Engineer: The target is a Complex 1 LYR protein domain-containing protein from Bilateria, possibly a single domain: MANPLKEQVIKLYKTLLYLGRDYPQGAAYFRGRLKSAFMKNKDEMDPEKIQKLVARGDFVIKELEALYFLRKYRAMKKRYFDPEKKSDS

The starting minibinder has 65 residues: SEEERERLARQIRILISLALRLIRAFRRVMREGGPSPEERDRLQDRLIELAVEILAQILRLLEQM

Backbone model:
Amino acid sequence: MANPLKEQVIKLYKTLLYLGRDYPQGAAYFRGRLKSAFMKNKDEMDPEKIQKLVARGDFVIKELEALYFLRKYRAMKKRYFDPEKKSDS
Amino acid sequence: SEEERERLARQIRILISLALRLIRAFRRVMREGGPSPEERDRLQDRLIELAVEILAQILRLLEQM
């Protein structure tokens, strides 16, 4: 029985492990945290868990997007404030 | 049942999409000159905590299928 969802999950897991490699304490720390979370959620019976997780994720994503736009806004203000380089000569 | 399996599959896809969106937003913030070392550590901790919980829930849903 083919399970393309399993393939997507494995790819996601590898992506997260790779991100952990970029930080000195990340890979081993990430693996330990994943094991702990899996064992913790093994006993969890909250029917609203997914909805709460999605809401938390959306909030964090919006926060990250706001940080990105703030940096972009500051970069635009810096262009107006600095002596202008000729873009078209 | 097939209806329950399809519901579980949809939930897994939602969580995968959420995780990928989180990773994309994180990479964008880190790539453009990056935050201070202190802010970087804080953002990394938040990412790991949330991503781990998302993945753990995905694995739990897969077990129910």
């Amino acid at each position: 029985m083919a399970n393309p969802l399993k393939e997507q999950v494995i790819k996601l897991y590898k992506t997260l492990l790779y991100l952990g490699r970029d930080y000195p304490q990340g890979a081993a720390y990430f693996r330990g945290r994943l094991k702990s979370a899996f064992m913790k959620n093994k006993d969890e019976m909250d029917p609203e868990k997914i909805q709460k997780l999605v809401a938390r994720g959306d909030f964090v994503i919006k926060e990250l997007e706001a940080l990105y736009f703030l940096r972009k806004y500051r970069a635009m203000k810096k262009r107006y404030f600095d002596p202008e380089k000729k873009s078209d000569s | 049942s097939e209806e329950e399996r399809e519901r579980l599959a949809r939930q897994i896809r939602i969580l995968i999409s959420l995780a990928l969106r989180l990773i994309r937003a994180f990479r964008r913030v880190m790539r453009e000159g990056g935050p201070s070392p202190e802010e970087r550590d804080r953002l990394q901790d938040r990412l790991i905590e949330l991503a781990v919980e998302i993945l753990a829930q995905i694995l739990r849903l897969l077990e129910q299928m």

Where does it sit?

Analyst: Its two helices lie against a largely helical target surface, with hydrophobic residues such as Leu19, Phe38 and Leu64 among charged ones such as Arg33 and Asp58. Every structure and every verdict on binding here is computed, not measured. Each candidate is compared with the parent, the best design so far.

Engineer: What does E53F/A56G do in helix 2?

Analyst: Glu53 grazes target Asn41 and Leu53, while Ala56 rests against target Ala37 and Phe38. The candidate ranks far lower. Phe53 gains a backbone hydrogen bond with target Asn41, but Gly56 makes little contact. Glycine may cost both packing and helix stability, though neither mutation is tested alone.

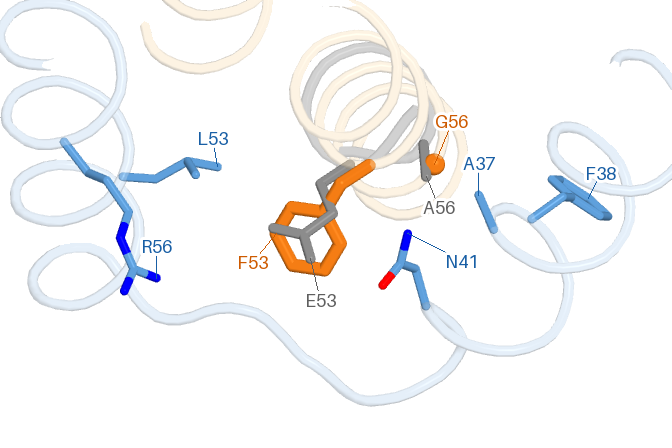
E53F/A56G near target Ala37, Phe38, Asn41 and Leu53, with old side chains gray, new ones orange and target residues blue. The close-ups each come from a single predicted structure, whose polar contacts are dashed; the text follows the consensus of the predictions, so the two can differ.

Engineer: And R13K in helix 1?

Analyst: Arg13 touches target Leu5. Predicted affinity is essentially unchanged. Lysine preserves both the contact and the charge.

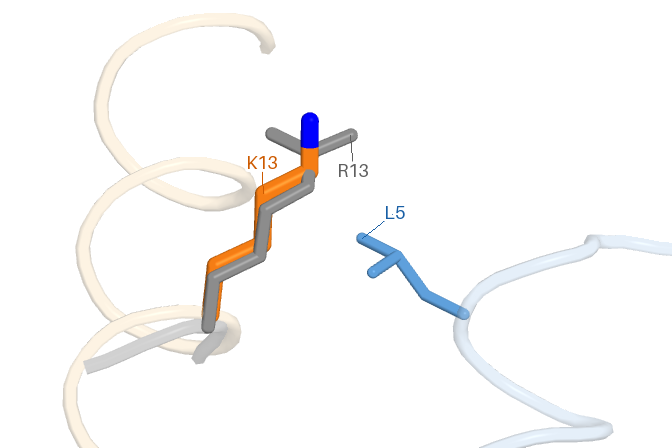
R13K beside target Leu5.

Engineer: What about A9R/E32G?

Analyst: Ala9 in helix 1 brushes target Leu5, and loop residue Glu32 has a backbone hydrogen bond with target Arg71. The ranking holds steady. Arg9 reaches target Leu5 and Gly32 loses contact, but binder Arg28 and Arg31 now bond with target Arg71, perhaps compensating.

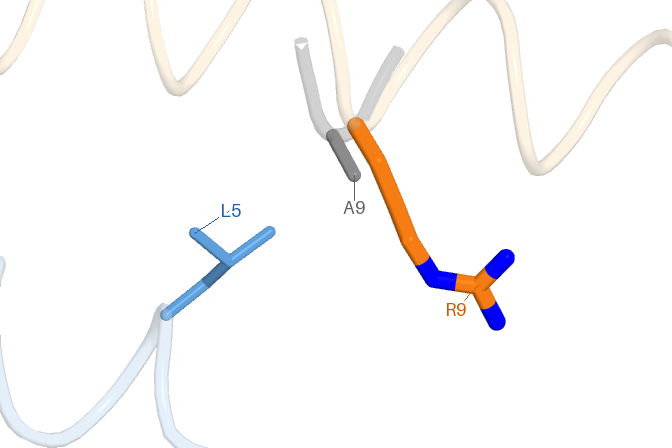
A9R beside target Leu5.

Engineer: How does A9G/L18D fare?

Analyst: Ala9 is peripheral, whereas Leu18, further along helix 1, meets target Val54 and Gly57. This is expected to be a weaker binder. Gly9 stays peripheral, and Asp18 lies near target Asp58. Charge repulsion is a likely cause, although glycine could also loosen the helix.

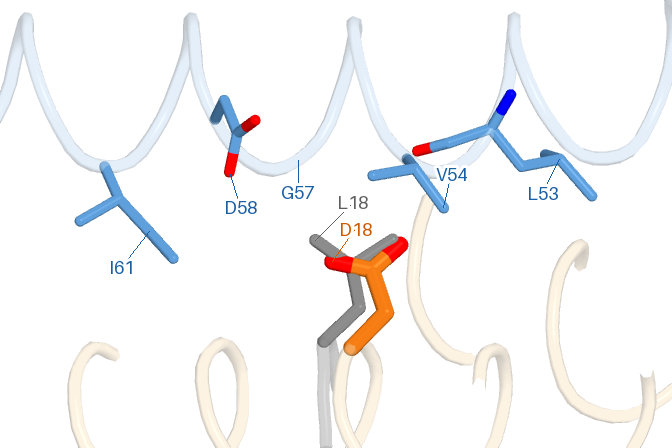
L18D near target Val54, Gly57 and Asp58.

Engineer: What happens with Q44W?

Analyst: Gln44 in helix 2 contacts only target Tyr23. Predicted affinity increases, and this becomes the parent. Trp44 spreads across target Leu19, Gly20, Asp22, Tyr23, Pro24 and Phe30. Its broad ring probably buries nonpolar surface that glutamine leaves uncovered.

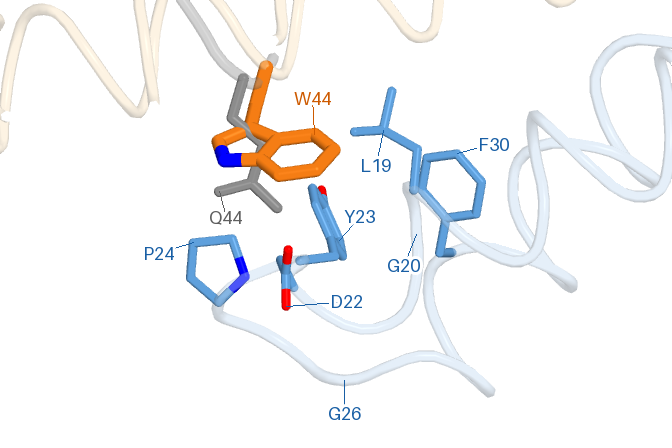
Q44W among target Leu19, Asp22, Tyr23, Pro24 and Phe30.

Engineer: And I48T/L59F on that helix?

Analyst: Ile48 lies against target Tyr23, Phe30 and Arg33, and Leu59 against target Phe38. The pair ranks higher and is carried forward. Thr48 loses target Tyr23, while Phe59 covers target Ala37 as well as Phe38. Added packing may help, but the mutations' contributions cannot be separated.

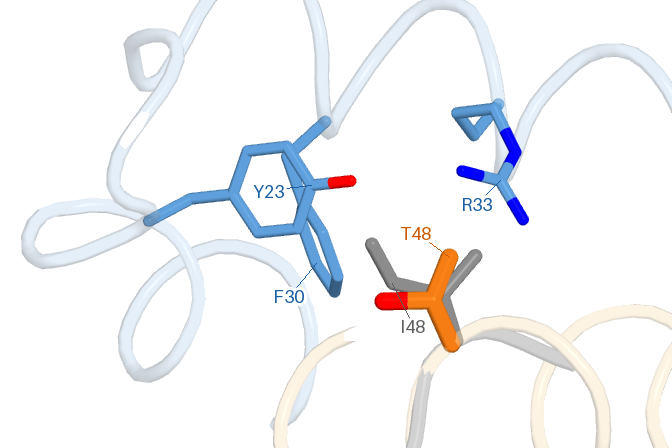
I48T beside target Tyr23, Phe30 and Arg33.

Engineer: What about T48I/V52G?

Analyst: Thr48 touches target Phe30 and Arg33; Val52, a turn away, meets target Arg33, Leu34 and Ala37. The combination is predicted to strengthen binding and becomes the parent. Ile48 regains target Tyr23, while Gly52 only skims the surface. Salt bridges form from binder Asp45 to target Arg33 and from binder Glu53 to target Lys49. Removing bulk may let the helix settle better, though glycine's role is not isolated.

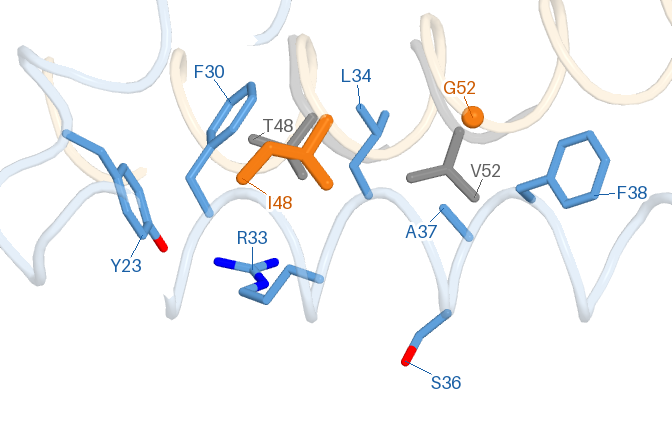
T48I/V52G near target Tyr23, Phe30, Arg33, Leu34 and Ala37.

Engineer: What does F26D do?

Analyst: Phe26 in helix 1 leans on target Leu19. Predicted affinity decreases sharply. Asp26 still meets that leucine, but binder Leu47 loses it and Trp44 loses target Pro24. Burying a charge against this hydrophobic patch is probably costly.

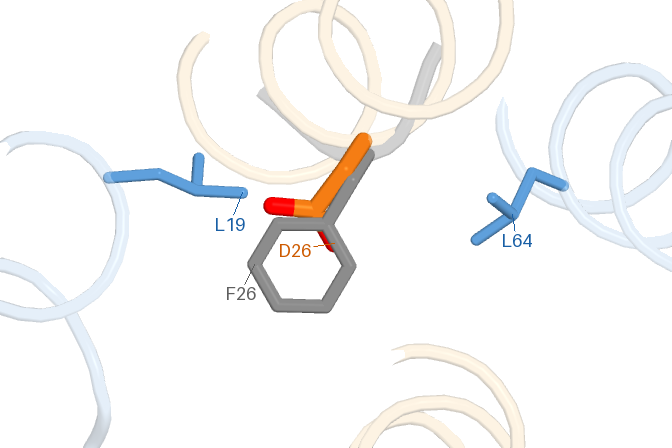
F26D with target Leu19 and Leu64.

Engineer: And L18F/L50F, one on each helix?

Analyst: Leu18 contacts target Val54 and Gly57, and Leu50 contacts target Arg56 and Val60. The candidate ranks worse. Phe18 extends to target Asp58 and Ile61, Phe50 shifts toward target Leu53 and Gly57, and binder Arg21 loses its salt bridge to target Asp58. The rings may crowd this stretch.

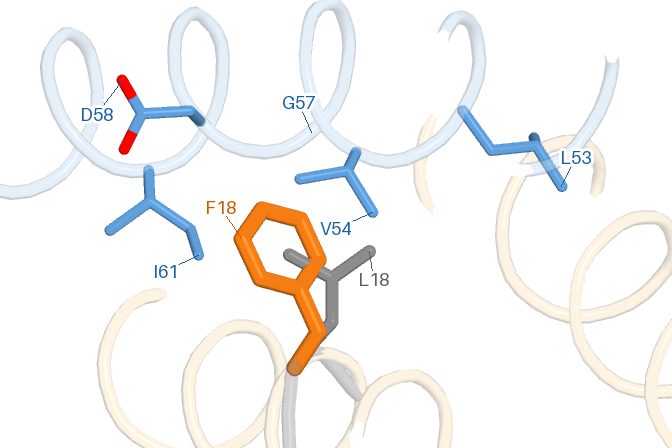
L18F near target Val54, Gly57, Asp58 and Ile61.

Engineer: How about G34D in the loop?

Analyst: Gly34 hardly reaches target Arg71. The ranking is about the same. Asp34 is similarly detached, and new salt bridges elsewhere bring no evident benefit.

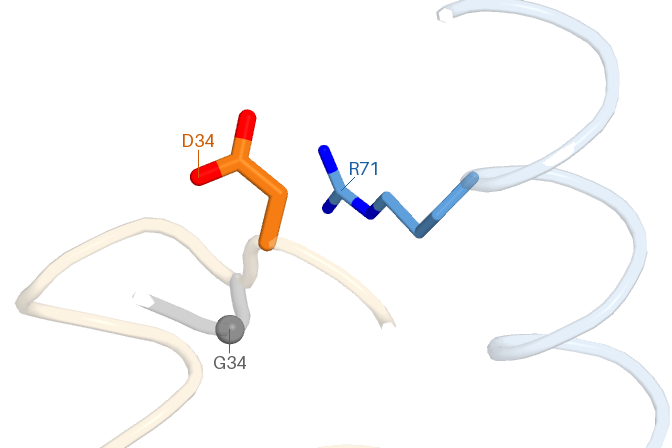
G34D near target Arg71.

Engineer: And F59I?

Analyst: Phe59 touches target Val9 and Phe38. Predicted affinity stays level. Isoleucine keeps only the latter contact, suggesting the ring is dispensable in this parent.

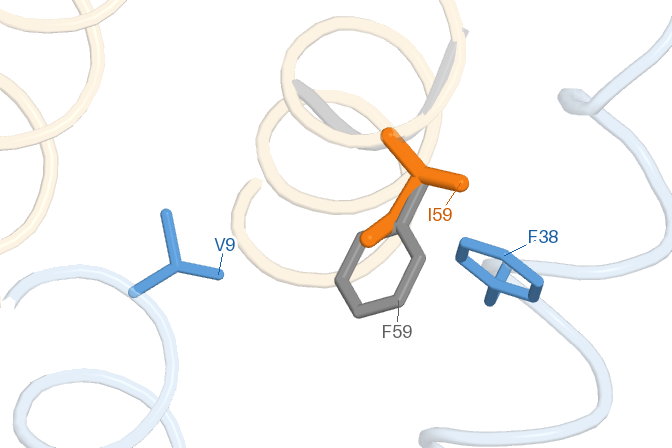
F59I beside target Val9 and Phe38.

Engineer: What comes of L20I/L43I?

Analyst: Leu20 in helix 1 meets target Leu12; Leu43 in helix 2 meets target Leu64 and Leu67. It ranks alongside the parent. Ile20 loses steady contact while Ile43 retains both partners, so the contact at binder position 20 seems to matter little.

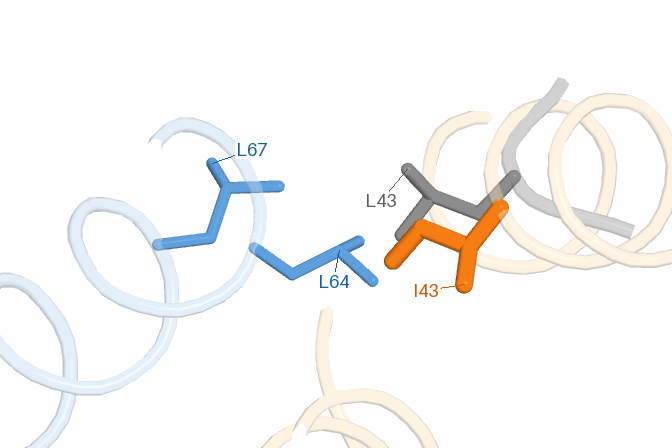
L43I beside target Leu64 and Leu67.

Engineer: What about L47F/E53M in helix 2?

Analyst: Leu47 touches target Leu19. Glu53 contacts target Asn41 and Leu53 and forms salt bridges with target Lys49 and Arg56. Predicted binding is much the same. Phe47 adds target Leu16 and Phe30, while Met53 keeps the packing without the bridges. Gains and losses may cancel.

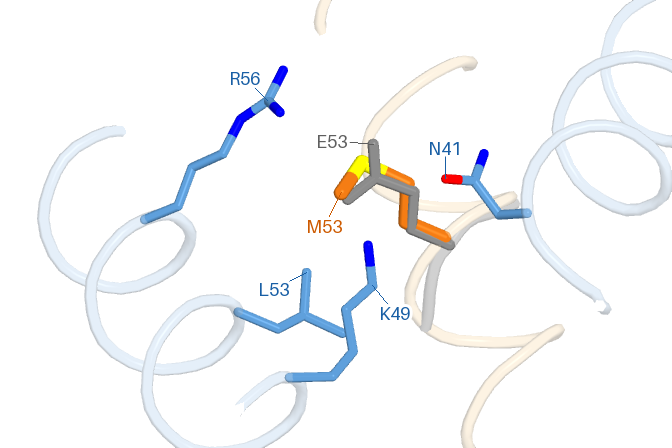
E53M among target Asn41, Lys49, Leu53 and Arg56.

Engineer: And I16V/Q57V?

Analyst: Ile16 in helix 1 rests on target Gln8 and Val9, and Gln57 in helix 2 on target Lys49, Ile50 and Leu53. The rank scarcely moves. Val16 shifts to target Leu12 and Val57 keeps the same partners, so shorter side chains apparently suffice.

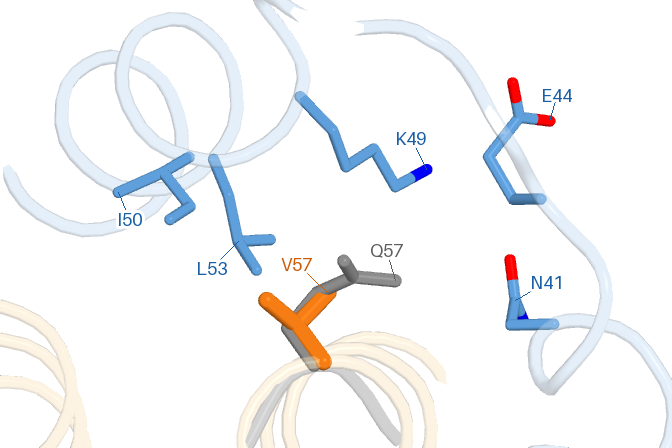
Q57V near target Lys49, Ile50 and Leu53.

Engineer: How does E32D/F59V compare?

Analyst: Glu32 now only brushes target Arg71, while Phe59 spans target Val9 and Phe38. This is expected to be a comparable binder. Asp32 has no stable contact, and Val59 retains target Phe38, again suggesting that a smaller hydrophobic residue serves.

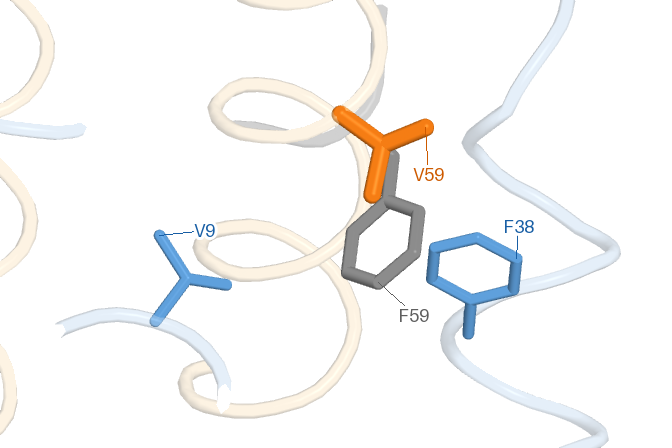
F59V beside target Val9 and Phe38.

Engineer: And A9N/I12W in helix 1?

Analyst: Ile12 contacts target Leu5, which Ala9 only grazes. Predicted affinity remains similar. Asn9 makes no steady contact, while Trp12 adds target Val9 and a hydrogen bond to target Gln8. Binder Ile16 and Leu20 lose contacts, possibly offsetting that.

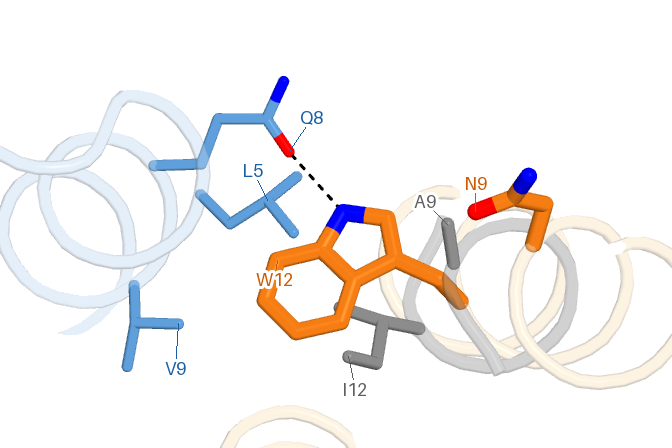
A9N/I12W near target Leu5, Gln8 and Val9.

Engineer: Which design comes out best overall?

Analyst: The parent carrying Q44W/V52G/L59F, with Ile48 restored. It ranks far higher than the start, and its interface is confidently predicted: SEEERERLARQIRILISLALRLIRAFRRVMREGGPSPEERDRLWDRLIELAGEILAQIFRLLEQM

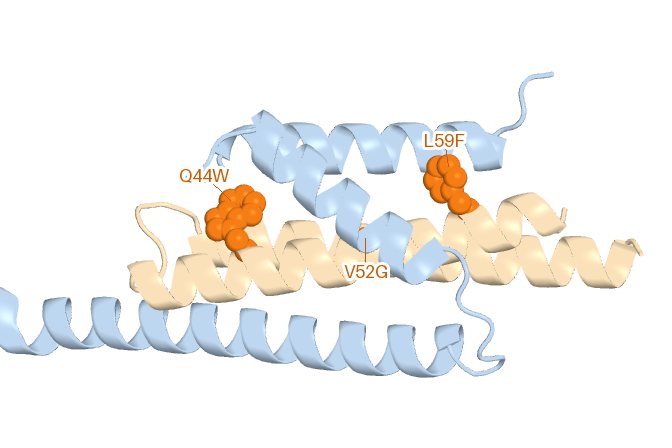
The final complex, with the target pale blue, the binder pale orange and side chains that differ from the start as orange spheres.

Engineer: So what does this target want from a binder?

Analyst: The predictions favor hydrophobic coverage around target Leu19, Tyr23 and Phe30. The clearest evidence is for tryptophan at binder position 44 and for phenylalanine over aspartate at 26, with Ile48 alongside. They favor leucines at 18 and 50 and, in combination with Ile48, glycine at 52. Position 59 accepts phenylalanine, isoleucine or valine against target Phe38. Around this packing, binder Arg21, Asp45 and Arg46 pair with target Asp58, Arg33 and Glu63, respectively.

They argue against aspartate at binder position 26 and, from paired mutations only, against aspartate at 18, phenylalanines at both 18 and 50, and Phe53 with Gly56. Extra contacts alone, especially around the binder's loop or early in helix 1, do not reliably raise predicted affinity.